Substitutions in a minibinder against a bacterial ASCH domain-containing protein

The target is an ASCH domain-containing protein from bacteria: MKAITLTQPWATLVAIGAKRIETRSWSTAYRGPLAIHAAKTFPKDARDLCRDLYPGAALFSSVLIAAGYDRIAQIPLGVVVATCELVAVKRIIPGYIKVLRDQMGHFNSEQEIAFGDYTPGRYAWILADVRSLDAPIPAKGALGLWEWSER

The starting minibinder is: KELEELLKEFESPSNLGVSYAKAFYEKGKITKEELIDLLEKFKGKYLEEQFALVAKLLYKKGKISKETFEELIKAVESGAFVKTFFIFDKILKE

In silico complex, binder last:
Amino acid sequence: MKAITLTQPWATLVAIGAKRIETRSWSTAYRGPLAIHAAKTFPKDARDLCRDLYPGAALFSSVLIAAGYDRIAQIPLGVVVATCELVAVKRIIPGYIKVLRDQMGHFNSEQEIAFGDYTPGRYAWILADVRSLDAPIPAKGALGLWEWSER
Amino acid sequence: KELEELLKEFESPSNLGVSYAKAFYEKGKITKEELIDLLEKFKGKYLEEQFALVAKLLYKKGKISKETFEELIKAVESGAFVKTFFIFDKILKE
């Protein structure tokens, strides 16, 4: 199965269904099953987003707390946390945010936009059918789109 | 008071423009009158427009450098909102 590595909390945000678009600087022709891998490293800036210290962090922390992640130690690292379906990859052009707002409604679009980087020239990876793993599976990540095998 | 009534119009915790404007007021970076003016201007505007208004006010007041202002406007206009949060959070720490 193909996999991509996300920094926390973004990997967990995908696993709980709060983040449905992954933004990247590169594209792929691959479509199909995709594993969501949480990076082993957890930078201070990313950890601070999981704490209610700043207005931007309150959005991240409220979503995580509602899903049962009210402590930093609960957020898993160096593991596959979910599987999903990569259904589309779209180049981000000027006005793409307006399209998202038209398609998703106000609350969902603003949350999705806040979780990503929609700079024109980047790519929106559209994820569907996200399944959280009951027991996250340890795995060594790699750059880009890599091959994951539980066996 | 007018401020309290205006803030009640923005009840959603997901209104990050209001949350940041309020935080800058609480930190003494902007005045009460400036906060009220921002909140009136926020009506009917999307997040990037609200953030641009906050950035312009902070720059006009000399609270951020030209370099920080330009970085902030570029992030806001391109849709790099996580970067925008990190910049605003840094200003709030000062």
């Amino acid at each position: 199965m193909k996999a991509i590595t996300l920094t926390q909390p973004w990997a967990t945000l995908v696993a709980i269904g709060a983040k449905r678009i992954e933004t990247r600087s590169w594209s792929t022709a691959y479509r199909g099953p995709l594993a969501i891998h949480a990076a082993k490293t957890f930078p201070k800036d990313a950890r601070d987003l999981c704490r209610d210290l700043y207005p931007g962090a309150a959005l991240f922390s409220s979503v995580l707390i509602a899903a049962g992640y009210d402590r930093i130690a609960q957020i898993p690292l160096g593991v596959v946390v979910a599987t999903c379906e990569l259904v589309a990859v779209k180049r981000i052009i000027p006005g793409y945010i307006k399209v998202l707002r038209d398609q998703m409604g106000h609350f969902n679009s603003e949350q999705e936009i806040a979780f990503g980087d929609y700079t024109p020239g980047r790519y929106a990876w559209i994820l569907a059918d996200v399944r959280s793993l009951d027991a996250p599976i340890p795995a060594k990540g790699a750059l880009g789109l890599w091959e994951w095998s539980e066996r | 008071k007018e401020l309290e009534e205006l803030l009640k119009e923005f009840e959603s915790p997901s209104n990050l423009g209001v949350s940041y404007a309020k935080a800058f007021y609480e930190k003494g970076k902007i005045t009460k009158e400036e906060l009220i003016d921002l909140l009136e201007k926020f009506k009917g505007k999307y997040l990037e427009e609200q953030f641009a208004l906050v950035a312009k006010l902070l720059y006009k007041k000399g609270k951020i450098s030209k370099e920080t202002f330009e970085e902030l406007i570029k992030a806001v206009e391109s849709g790099a909102f996580v970067k925008t949060f990190f910049i605003f959070d840094k200003i709030l720490k000062e």

All structures and binding outcomes here are computed predictions, not laboratory measurements.

Is the binder mutant G79Y predicted to bind more or less strongly than the starting design? Neither; predicted binding stays about the same. The starting design has no reliable placement on the target. In the mutant, loop residue Y79 lies against target I97 and Y118 and forms a backbone hydrogen bond with Y118. These contacts do not explain the lack of a gain. The starting design remains the template, the best design so far, from which each mutant is made.

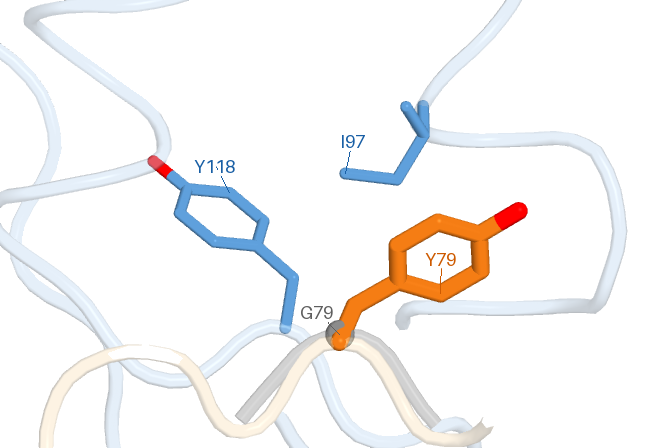
G79Y, with the old residue in gray, the new one in orange and target I97 and Y118 in blue. The close-ups each come from a single predicted structure, whose polar contacts are dashed; the discussion ignores those that don't recur across predictions.

How would binding shift if the binder took on D89N? It is predicted to strengthen. Where the template has no dependable binding mode, the mutant sets N89, in helix 6, against target Y54. An amide may suit the side of that aromatic ring better than the short, strongly hydrated aspartate, although there are no earlier contacts to compare. D89N joins the template.

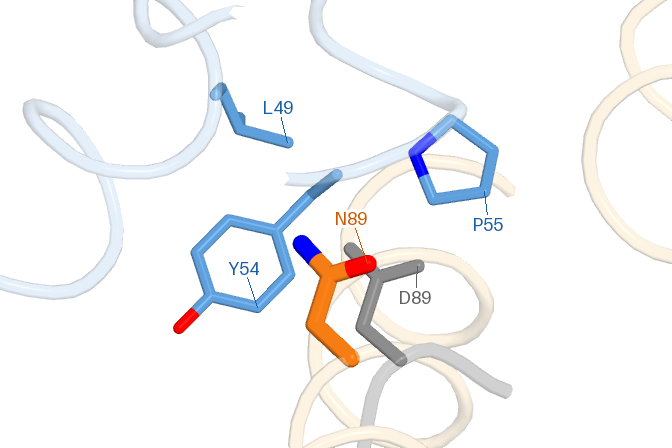
D89N with target L49, Y54 and P55.

What is the expected affinity change for A80E? None to speak of. Binder A80, in a loop, only grazes target D117 and T119. Glutamate puts a negative charge close to that of D117, and binder S78 stops packing against T119. Both changes look unfavorable, so this spot appears forgiving. The template keeps A80.

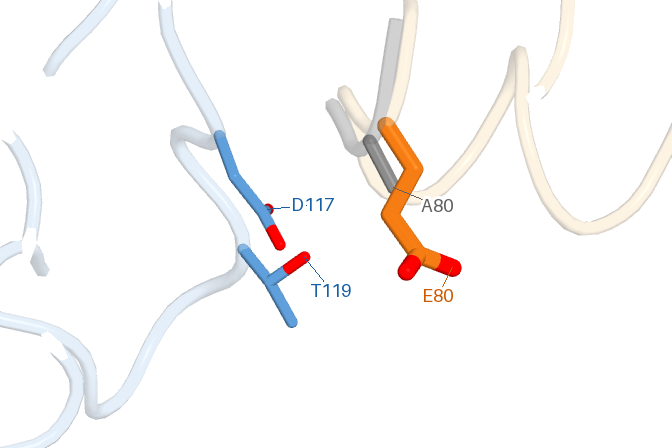
A80E with target D117 and T119.

Does Y20I reduce the binder's affinity? Yes, predicted affinity falls. Y20, in binder helix 2, rests on target P55 and G56, whereas the isoleucine mutant cannot be placed with confidence. Proline and glycine offer a surface that a flat ring can cover well, and a shorter, branched side chain probably cannot cover it in the same way. Y20 stays.

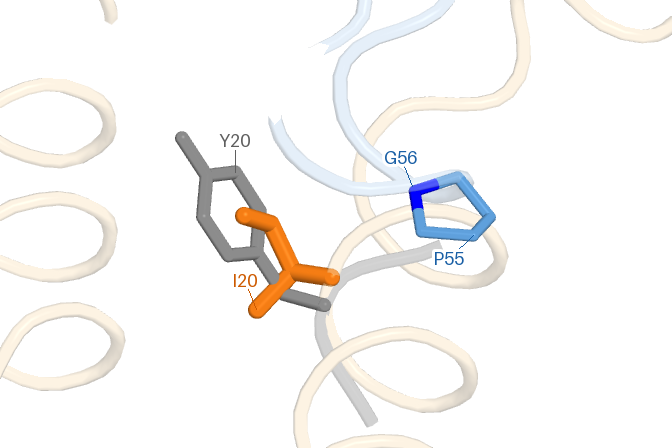
Y20I with target P55 and G56.

Does V82A give the target a stronger partner than the template? No, the prediction is for an equivalent one. V82, in binder helix 6, packs against target W10 and G116, which the smaller alanine hardly reaches. Since trimming the side chain costs so little, close packing here seems to contribute little. The template retains V82.

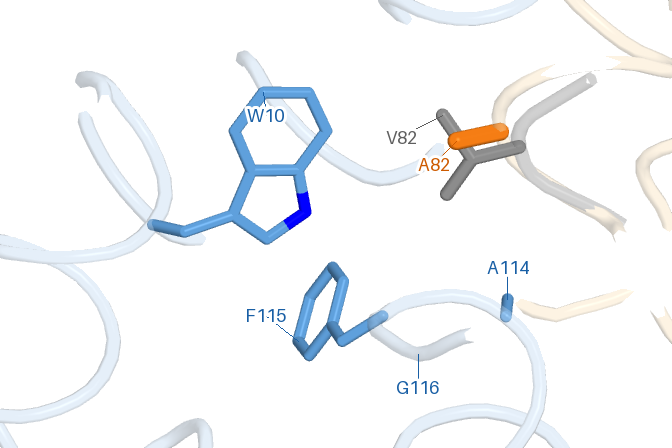
V82A with target W10, A114, F115 and G116.

Is E48H predicted to strengthen or weaken binding? It is predicted to weaken it. E48, in binder helix 4, forms a salt bridge with target R101, and with histidine no convincing complex emerges. Histidine is mostly uncharged at neutral pH, so it probably cannot replace a carboxylate as the arginine's partner. E48 is kept.

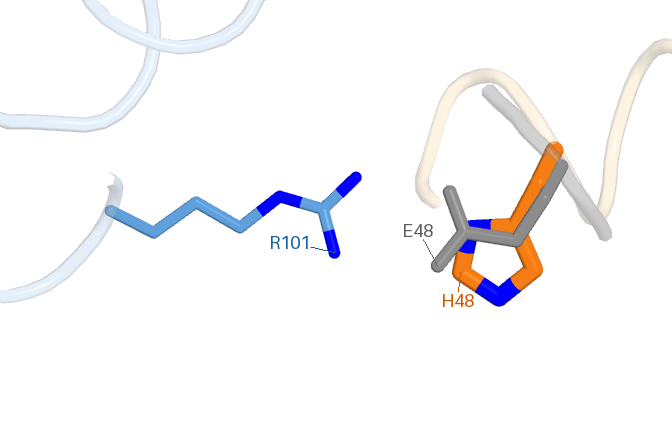
E48H with target R101.

How would binding respond to F81Q? It is expected to weaken. F81, in binder helix 6, sits against target I97 and I113, and the glutamine mutant has no well-defined position on the target. These isoleucines form a nonpolar patch that suits a phenyl ring. An amide would likely cover less of it and give up water without finding hydrogen-bond partners in those side chains. F81 stays.

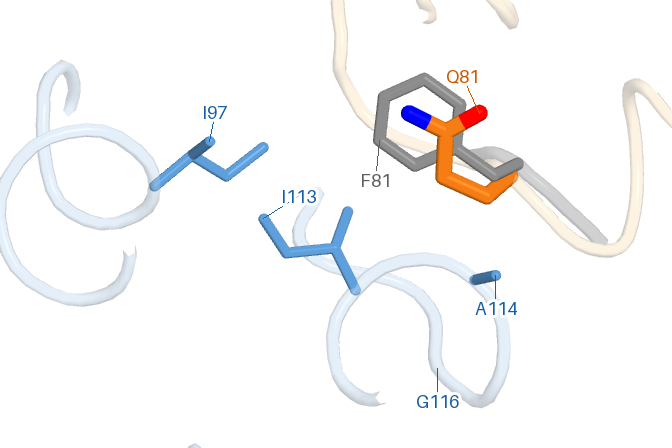
F81Q with target I97, I113, A114 and G116.

What change in affinity is expected from E48P? A decrease. The template's salt bridge to target R101 is no longer possible, and the binder's placement becomes uncertain. Proline also lacks a backbone amide hydrogen and may distort helix 4, but loss of the charge is the simpler explanation, since it covers E48H too. The substitution is dropped.

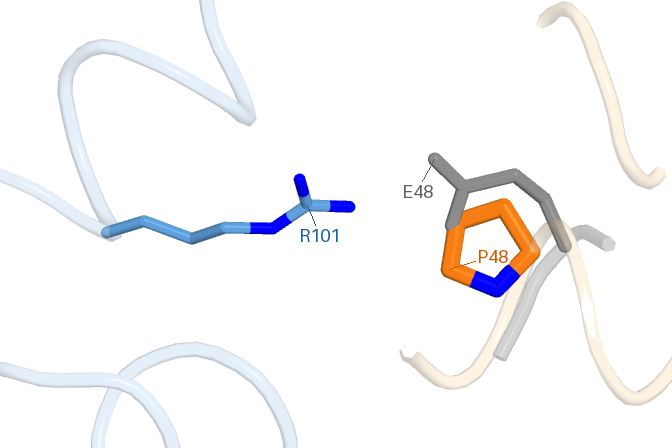
E48P with target R101.

Does Y20V lower affinity for the target? Yes, computed affinity decreases. The binder gives up the ring that lies on target P55 and G56, and no reliable bound arrangement remains. Valine, like isoleucine, is hydrophobic, branches near the backbone and is not especially favorable in a helix. Together the mutants suggest that hydrophobicity alone is insufficient here. The template keeps Y20.

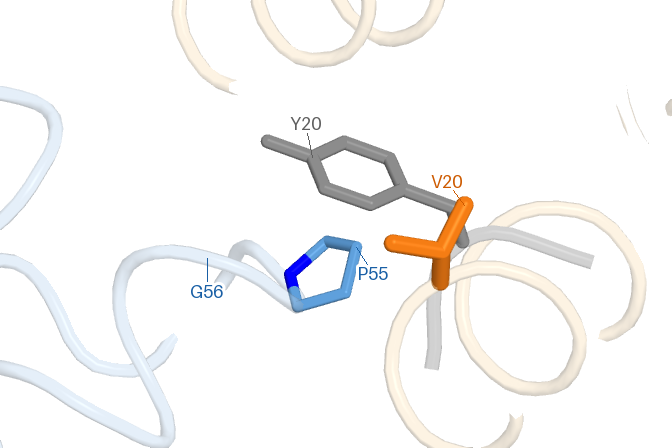
Y20V with target P55 and G56.

Would F86Y make the binder a stronger partner than the template? Yes, a stronger one is predicted. At this position in binder helix 6, both rings pack against target D45 and L49, so the contacts do not show where the gain arises. Possibly tyrosine better suits a mixed surface, with its ring against the leucine and its hydroxyl in the polar surroundings of the aspartate. F86Y is carried forward alongside D89N.

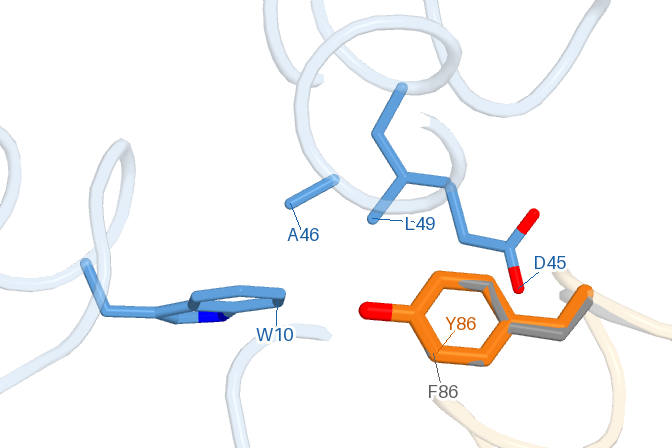
F86Y with target W10, D45, A46 and L49.

Is Y86K predicted to tighten or loosen binding? It is predicted to loosen it greatly. Binder Y86 meets both target D45 and L49, but lysine keeps only the packing with D45 and shows no salt bridge despite its opposite charge. Elsewhere, binder P13 loses contact with target L59. The likely local cost is the loss of a broad ring against L49. Y86 remains.

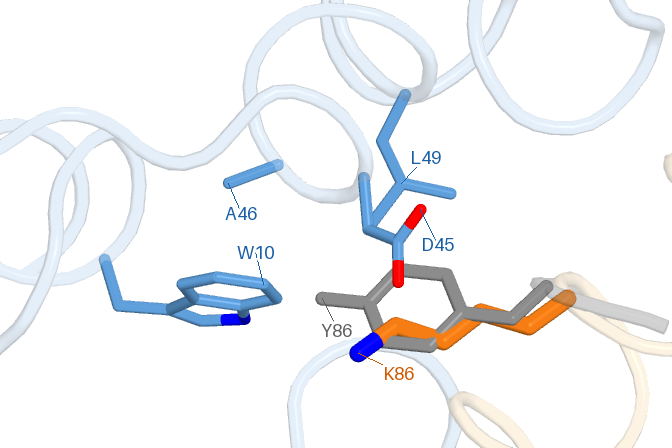
Y86K with target W10, D45, A46 and L49.

What would happen to binding if the binder carried Y46D? It is expected to weaken. Loop residue Y46 lies against target R101 and E110. Aspartate still touches R101 and gains a salt bridge to it, but the E110 contact disappears, as does that between binder P13 and target L59. The new charge pair apparently cannot repay the lost packing, so the template keeps Y46.

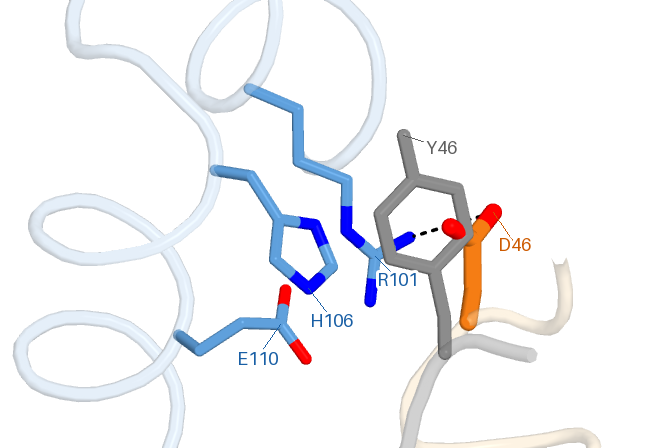
Y46D with target R101, H106 and E110.

How much is affinity expected to change with N89E? Hardly at all. In the current template, N89 only brushes target L49 and Y54. Glutamate reaches target R51 to form a salt bridge, while binder P13 parts from target L59 and binder S19 and Y20 part from target P55. Gain and losses may cancel. A negative charge is evidently tolerable here, so the earlier aspartate's disadvantage may involve its shorter reach. N89 stays.

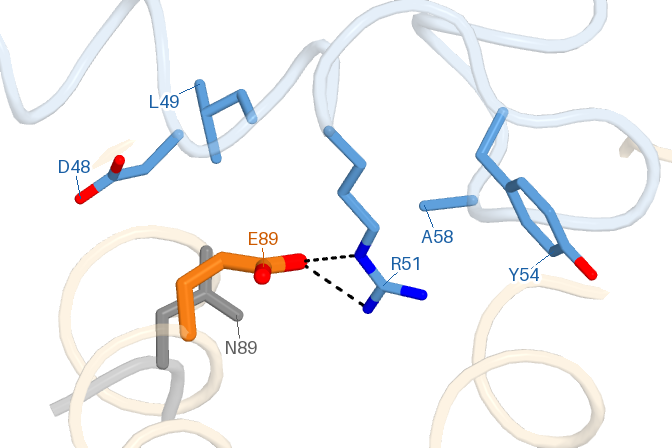
N89E with target D48, L49, R51, Y54 and A58.

Does E48S cost the binder affinity? Yes, predicted affinity drops sharply. Binder E48 pairs with target R101 while also lying near the like charge of target E110. Serine removes that possible repulsion along with the salt bridge, and the complex can no longer be modelled with confidence. Histidine, proline and serine all fare worse, which points to the carboxylate as the important feature. E48 is retained.

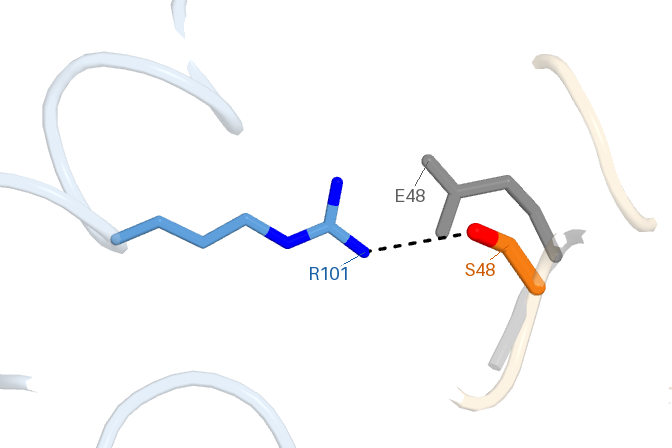
E48S with target R101.

Does F85Y offer the target a stronger partner than the template does? Yes, a much stronger one is predicted. F85, in binder helix 6, nestles against target L49, F60 and A114. Tyrosine preserves that packing and adds a hydrogen bond to the backbone of A114, which probably accounts for the gain by fixing an already well-seated ring in place. The contact between binder P13 and target L59 is lost here too, so it seems dispensable. F85Y enters the template.

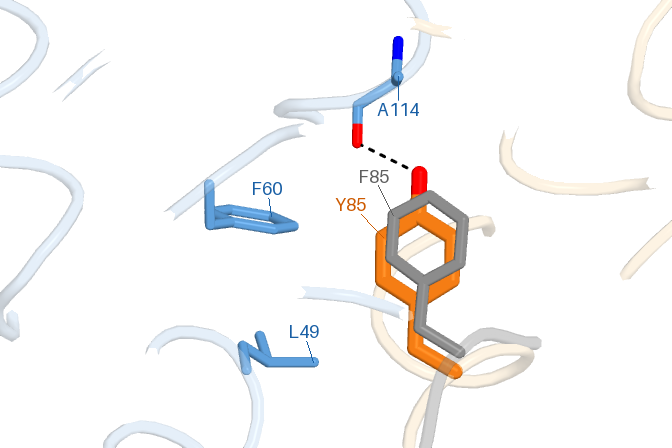
F85Y with target L49, F60 and A114.

Is V82I predicted to strengthen or weaken binding? Neither; predicted binding is about level. In this template, binder V82 packs against target W10, and isoleucine extends that packing to target F115 and G116. The wider contact brings no clear benefit, just as alanine brought no clear penalty, suggesting that the position accepts a range of aliphatic sizes. V82 stays.

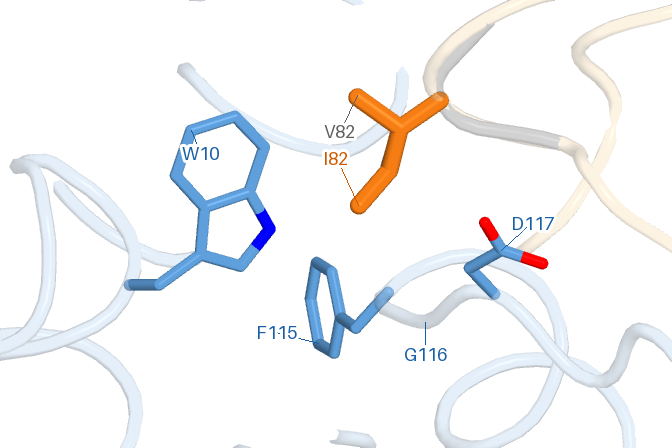
V82I with target W10, F115, G116 and D117.

How would binding shift with S14E? It is not expected to shift appreciably. S14, in a binder loop, makes only glancing contact with target L59, F107 and E110, and the longer glutamate settles against F107. Any benefit from that packing may be offset by placing a charge beside a nonpolar ring. The template is unchanged.

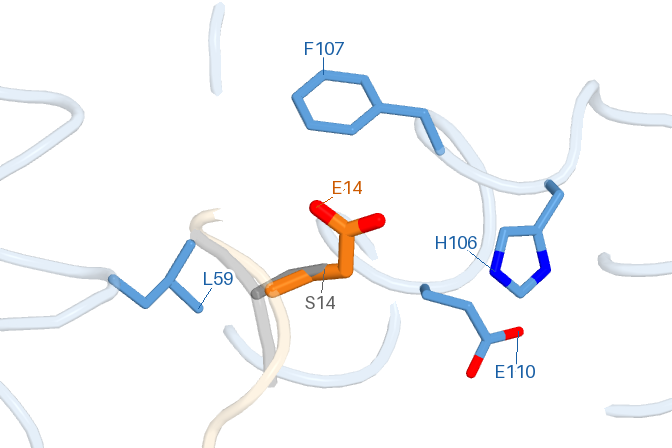
S14E with target L59, H106, F107 and E110.

What is the expected effect of Y86I on affinity? A large decrease. Binder Y86 spans target D45 and L49, whereas isoleucine reaches only D45. Lysine loses the same contact with a similarly poor result despite its very different chemistry, so the reach and flat shape of an aromatic ring probably matter more than hydrophobicity alone. Y86 is kept.

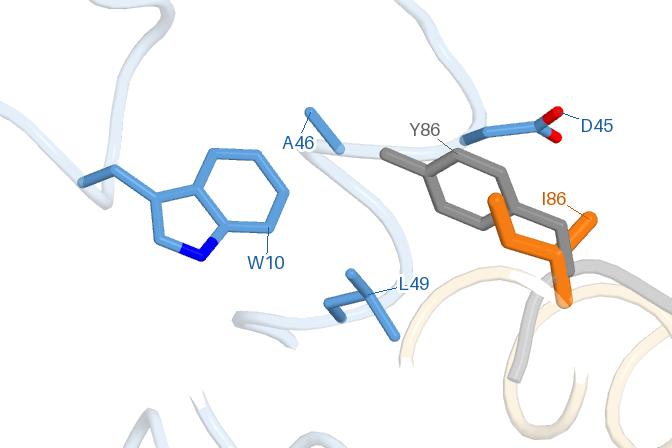
Y86I with target W10, D45, A46 and L49.

The best design overall carries D89N, F86Y and F85Y. It has a confidently modelled interface and is predicted to bind far better than the starting design.

Its sequence is: KELEELLKEFESPSNLGVSYAKAFYEKGKITKEELIDLLEKFKGKYLEEQFALVAKLLYKKGKISKETFEELIKAVESGAFVKTYYIFNKILKE

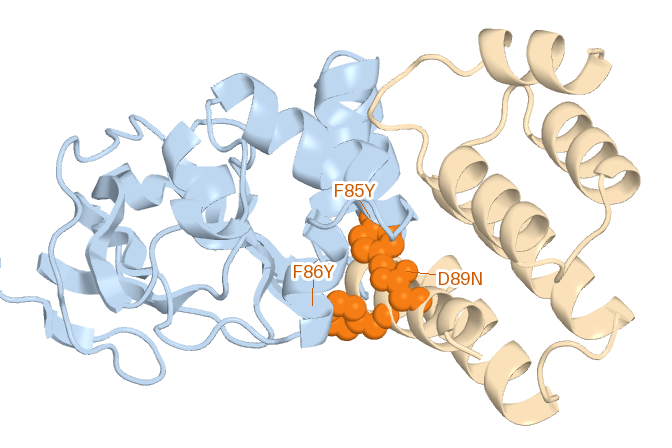
The final complex, with the target in pale blue, the binder in pale orange and the substituted side chains Y85, Y86 and N89 as orange spheres.

Against this target, the predictions favor a binder that presents aromatic rings from helix 6. Binder F81 covers target I97 and I113, binder Y85 packs among target L49, F60 and A114 while hydrogen bonding to the A114 backbone, and binder Y86 spans target D45 and L49. Tyrosine outperforms phenylalanine at both 85 and 86, especially at 85. Farther along the helix, beside target Y54, position 89 favors asparagine over aspartate, with glutamate about as good as asparagine.

Outside that helix, the predictions favor glutamate at binder position 48 to pair with target R101, tyrosine at 46 to lie against target R101 and E110, and tyrosine at 20 to rest on target P55. The final model also has backbone hydrogen bonds from binder S78 and G79 to target T119 and Y118, and a salt bridge from binder K93 to target D48, though no mutant isolates their contribution. Binder positions 14, 79, 80 and 82 are largely indifferent to the substitutions tried.

The changes to avoid in the binder, according to these predictions, are removing the carboxylate at 48, putting branched aliphatic residues in place of the rings at 20 or 86, and exchanging the rings at 46, 81 or 86 for nonaromatic polar or charged side chains. An added contact or salt bridge does not by itself improve predicted binding, and the largest gain comes from keeping a ring's packing while adding a hydrogen bond to the target's backbone.